The target is a DUF7878 domain-containing protein from Bacillaceae.

Target sequence: MFRSKHNIPKVKFDYKFTSDESDIPMKMRKGPSVAMRVEGELEIKINEITYFKENIALLEFYVSLNEWIKKNKKKNKVTEYRYYTMEYEKGEPIISLIPFDYKARLTTIWETQQLYNVFDLDYITEQMEISRKKLGRDIEHHYRISLKSFVGKIPLRKY

Starting binder: MDEDTEEKELILFLAFWAFFSIAKQVLRDLGKNSPNYEEMEEAYNEFKRSAFDVLDDLVENGDLDEEKFEDIADEFLEEFFKEMKEIKKR

Predicted starting complex, target first:
């Protein structure tokens, strides 16, 4: 392990699926309920210390990340990321990335403990994009579904 | 399947997801600072699986009626809330 030499925080997005392909009946595999059935535990660690650990709708999370990346490309800048989940109706995101200058703050309303949560903007953006790509591949393999079938079919709640 | 049926399935799906949101909030409110949080979270996950079974039955039978969902949801939430309180007491 290389030590963090400049007190630059490092983030890690890990997940473990808590359902599998048998939880998605054949007739449901093209319907919107798949967003509810693709679930698992997301853990966000900052410098190897747990910051967020919750069972969430991982397909919903993937789609929210995908839409954020598309928005960033369209606007040619890193915009604020806000993950609203249908599992929480209080009109606020459960995970946010708030850019400012060349940095960004990663926040959650469900933090396990209070940690220093400011990152280099390019670093955190890249980590989230890497996580999105890996998550997409893992969902397709674990559930034996094609994510192309759901483009535009999974509603994202916005407030 | 026609467009009306697809829309009704989407509406039912959104209603079920809102219902899970209420249950998740109960878990977080009652489980905060509880030494029994892990057991409560496990019960929430079982509650979700039971709700998926109901959704599957409703869709399979063509019962895409939101009013029927509301009746089912009220019973499920009442039982879930009782279970959360019981686990918290342990």

All structures here are computer models, so every effect on binding is a prediction rather than a measurement.

## Variant 1: K32R

K32R makes predicted binding stronger. Neither lysine nor arginine at this helix 1 position keeps a steady target contact, so local chemistry doesn't explain the gain. Elsewhere, binder K24 gains a salt bridge to target E87, while binder S21 loses its hydrogen bond to target E89. This variant becomes the incumbent.

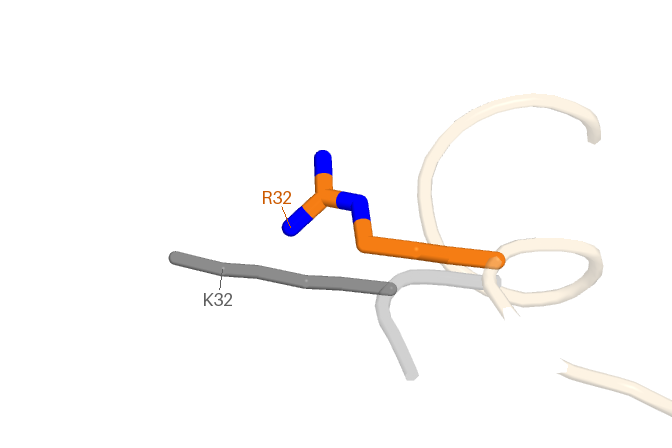
K32R, with no target residue near enough to draw; close-ups show old side chains in gray, new ones in orange and target residues in blue. Dashes in these pictures mark polar contacts in a single prediction; the discussion ignores those that don't recur across predictions.

## Variant 2: F16V

With F16V, predicted binding is essentially unchanged. Both side chains pack against target M36 from helix 1, suggesting that a smaller hydrophobic group is enough here. The incumbent stays.

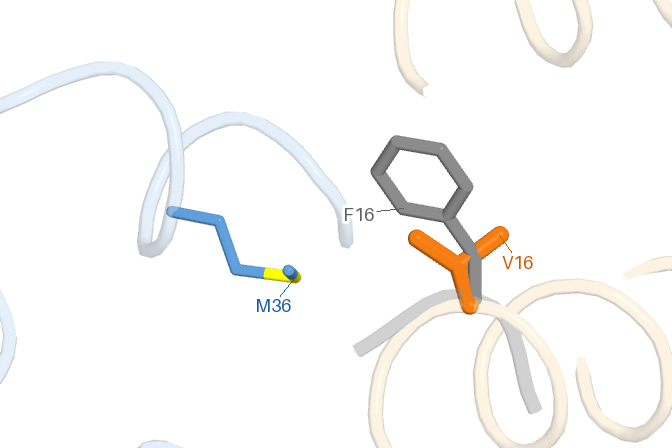
F16V beside target M36.

## Variant 3: L14I, K24Q, K48E

Together, L14I, K24Q and K48E leave predicted binding far weaker, with no reliable bound arrangement. In the incumbent, L14 rests against target P155, K24 hydrogen-bonds to target N55 and pairs with target E87, and K48 pairs with target E39. Removing positive charge from this acidic patch and adding a glutamate is a plausible cause, though no mutation is isolated. All are dropped.

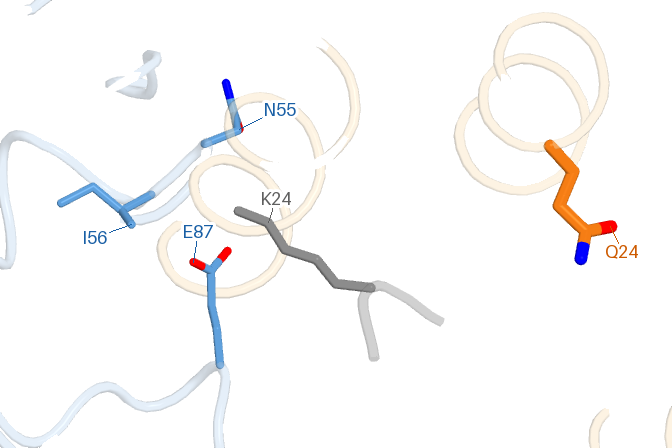
K24Q near target N55, I56 and E87, with the variant laid onto the earlier pose.

## Variant 4: V59F

V59F makes little difference to predicted binding. Valine on helix 2 already lies against target M28, and the larger ring finds no additional partner. The incumbent keeps V59.

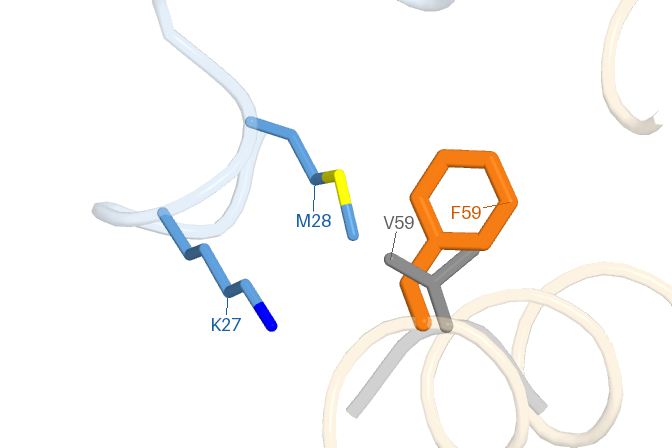
V59F beside target K27 and M28.

## Variant 5: E60P

Predicted binding is weaker with E60P. The binder's glutamate forms a salt bridge with target K27, which proline only grazes. The lost charge may account for the result, and proline can also disturb a helix. The mutation is discarded.

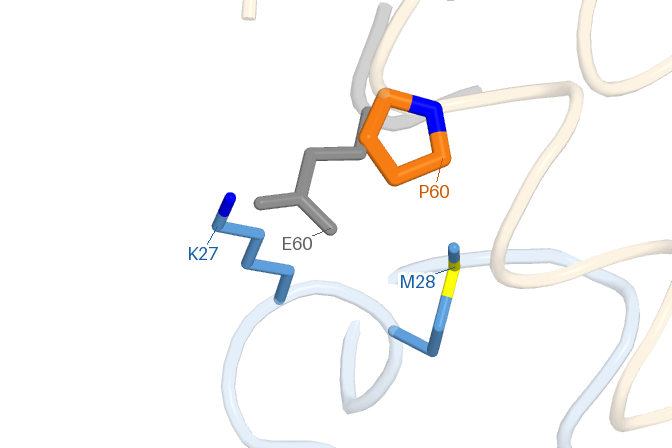
E60P near target K27 and M28.

## Variant 6: F16G, R28A, L55S

Combining F16G, R28A and L55S gives much weaker predicted binding, and the model cannot place the binder confidently. In the incumbent, F16 packs against target M36, R28 pairs with target E54 and leans on target W110, and L55 brushes target S33 and R37. Shrinking them all probably removes too much interface, and glycine may loosen helix 1, but their shares can't be separated. The incumbent stands.

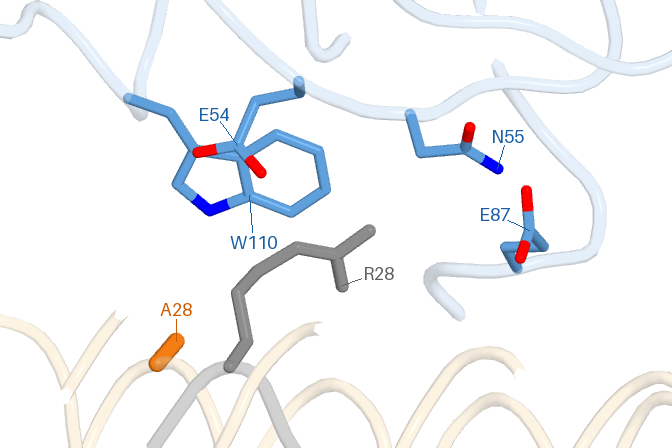
R28A near target E54, N55, E87 and W110.

## Variant 7: R28M

R28M yields stronger predicted binding. The helix 1 arginine gives up its salt bridge with target E54, while methionine keeps the contact with target W110 and adds target Y88. Binder K24 also settles against those aromatics, and binder S21 regains its hydrogen bond to the backbone of target E89.

A flexible, nonpolar side chain suits aromatic surfaces, so packing seems to matter more here than charge. Alanine, in the previous variant, offered little of either. This is the new incumbent.

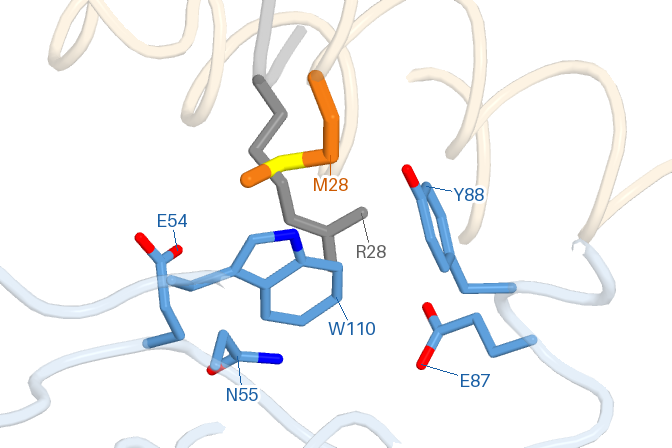
R28M among target E54, N55, E87, Y88 and W110.

## Variant 8: Q25G, Y37H, L55S

With Q25G, Y37H and L55S, predicted binding comes out weaker. Glycine loses most of the packing that Q25 makes with target Y88 and K90. On helix 2, histidine preserves the tyrosine's hydrogen bond to target E54 but not its packing, and serine loses the leucine's faint contacts. Reduced surface contact is a likely explanation, with no single mutation to blame. None is kept.

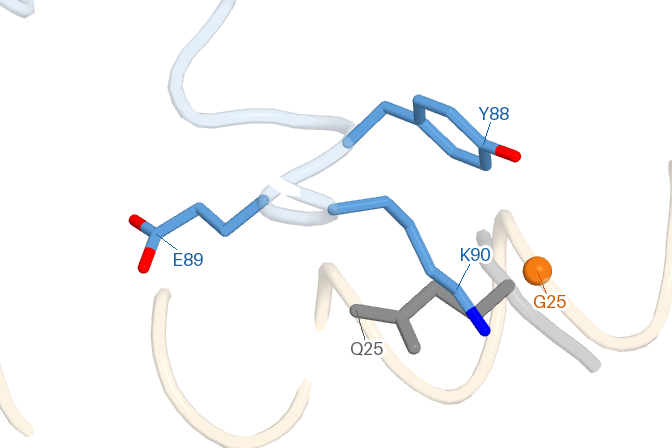
Q25G beside target Y88, E89 and K90.

## Variant 9: E41R, K48I, F52Y

E41R, K48I and F52Y, all on helix 2, make predicted binding far weaker, leaving no dependable docked model. The incumbent's E41 sits near the like-charged target E54, so arginine might seem helpful. But isoleucine cannot replace the salt bridges from K48 to target E39 and E87, and tyrosine adds a polar hydroxyl where F52 packs against target M36 and R37.

Both variants that replace K48 fare badly, which points to that lysine without proving the case. The incumbent is retained.

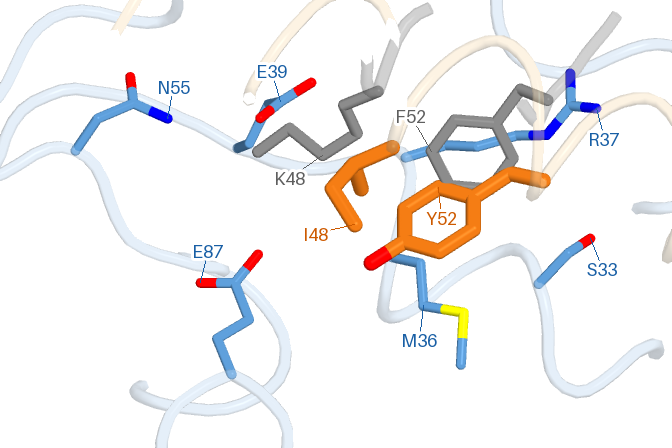
F52Y and K48I near target S33, M36, R37, E39, N55 and E87.

## Variant 10: Q25I

Q25I leaves predicted binding about level. Isoleucine packs against target Y88 and K90 just as glutamine does. Considering the earlier glycine, this position may need some bulk more than it needs an amide. Q25 stays.

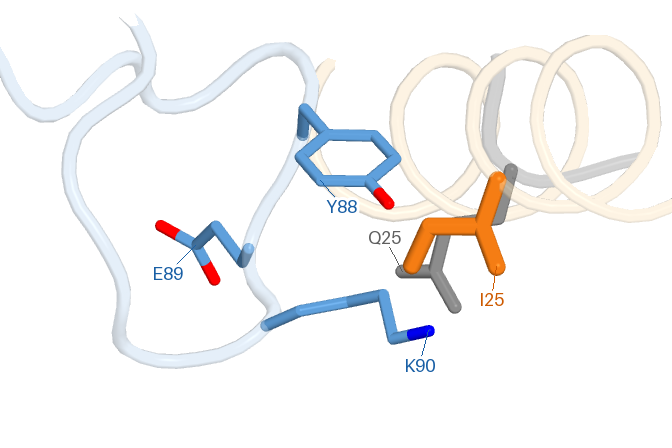
Q25I beside target Y88, E89 and K90.

## Variant 11: R49A

Predicted binding holds steady with R49A. The helix 2 arginine only skims target T18, so alanine apparently loses little by making no lasting contact. The incumbent is unchanged.

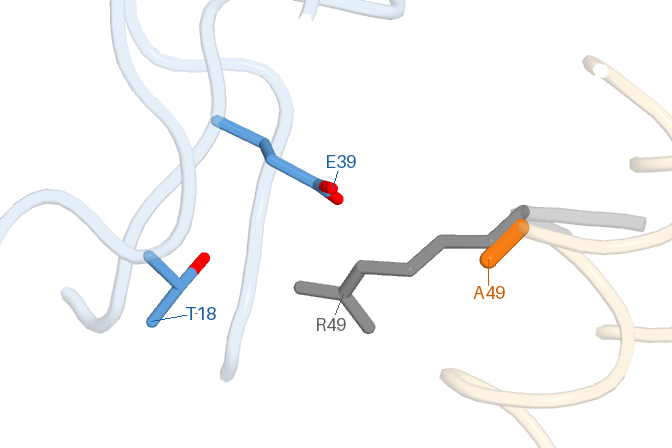
R49A near target T18 and E39.

## Variant 12: L14K, N45L, L55Y

With L14K, N45L and L55Y, predicted binding is stronger. Binder position 14 has no steady target contact before or after. On helix 2, L45 packs against target N55, which asparagine only brushed, and Y55 packs against target S33, which leucine scarcely reached. Binder E9 also gains contact with target P32, and binder D56 with target M28.

Turning marginal contacts into firmer packing plausibly helps, though no mutation can take individual credit. All three enter the incumbent.

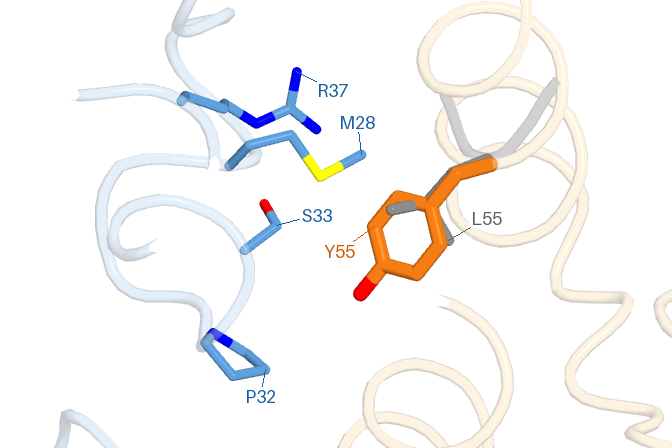
L55Y among target M28, P32, S33 and R37.

## Variant 13: E60F

E60F results in weaker predicted binding. The binder's glutamate now only grazes target K27, whereas phenylalanine packs against target K27 and M28. Meanwhile, binder W17 loses its hydrogen bond to the backbone of target M86.

The local contacts don't readily explain the decline. Since proline also did worse, a negative charge near target K27 may help even without a steady salt bridge. The glutamate stays.

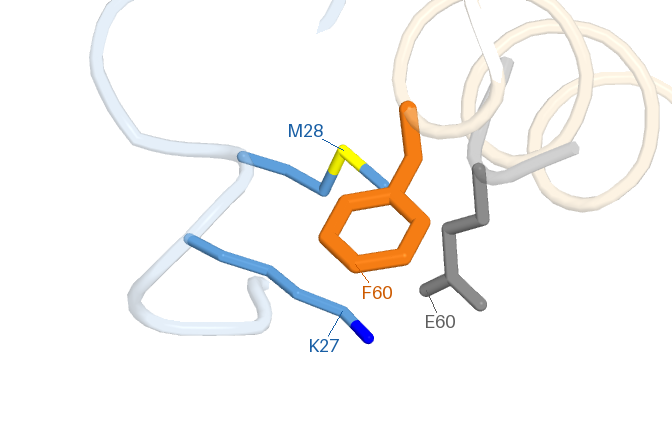
E60F beside target K27 and M28.

## Variant 14: A15V, W17I, F20A

Predicted binding is much weaker with A15V, W17I and F20A, all on helix 1. The incumbent's W17 packs against target A35, M36, E60, M86 and E87 and hydrogen-bonds to the M86 backbone, while its F20 lies against target M36. Neither replacement holds a steady contact, and position 15 has none either way.

The binder shifts, pulling its E9, L10 and F13 off target P32, and new polar contacts from binder R32 don't compensate. Losing the aromatic rings is the likeliest cause, although neither is tested alone. The variant is set aside.

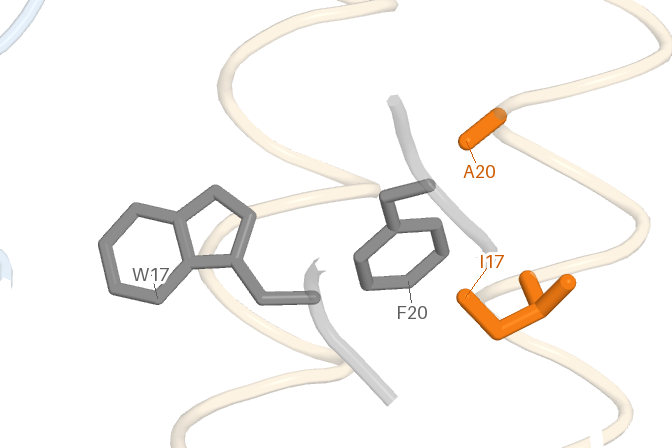
W17I and F20A, with the old binder laid onto the new pose and no target residue near enough to draw.

## Variant 15: D29E

D29E has no appreciable effect on predicted binding. Either acidic side chain forms a salt bridge from helix 1 to target K90, so the extra length appears to add nothing. Binder W17 loses its hydrogen bond to target M86 here too, which argues against that loss alone explaining the E60F result. D29 is retained.

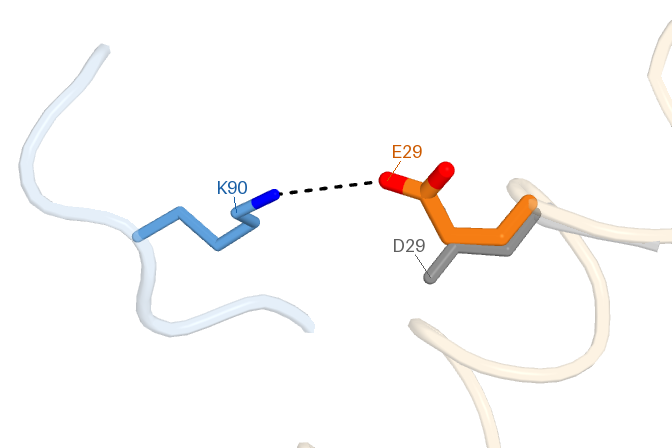
D29E beside target K90.

## What this target wants

The best design is variant 12, carrying L14K, R28M, K32R, N45L and L55Y. Its modelled interface is confident, and its predicted binding is far stronger than that of the starting binder.

Final binder: MDEDTEEKELILFKAFWAFFSIAKQVLMDLGRNSPNYEEMEEAYLEFKRSAFDVYDDLVENGDLDEEKFEDIADEFLEEFFKEMKEIKKR

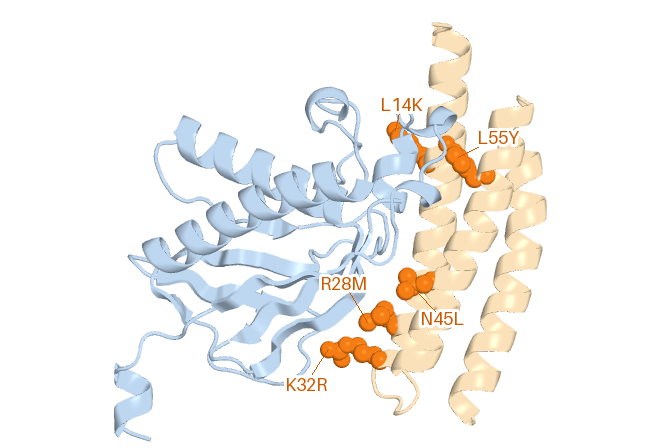
The final complex, with the target in pale blue, the binder in pale orange and side chains that differ from the start as orange spheres.

The predictions favor an aromatic core around target M36, supplied by binder F13, W17, F20 and F52, with W17 also reaching target M86. Nearby, they favor nonpolar packing: binder L10 on target P32, binder M28 on target Y88 and W110, and binder V59 on target M28. Binder L45 and Y55 fill in against target N55 and S33, though their support comes from a combined variant. Binder R32, helpful from its introduction, ends up against target W110 and hydrogen-bonded to the E111 backbone.

Around this core, the models favor complementary charges: binder K24 and K48 by the acidic patch at target E39 and E87, and acidic residues at binder positions 29, 56 and 60 facing target K90, R37 and K27. Binder positions 16, 25, 49 and 59 tolerate the single substitutions tried.

The predictions argue against shrinking W17 and F20 together, stripping positive charge from the acidic patch, trimming several contacting side chains at once, or replacing binder E60 with proline or phenylalanine.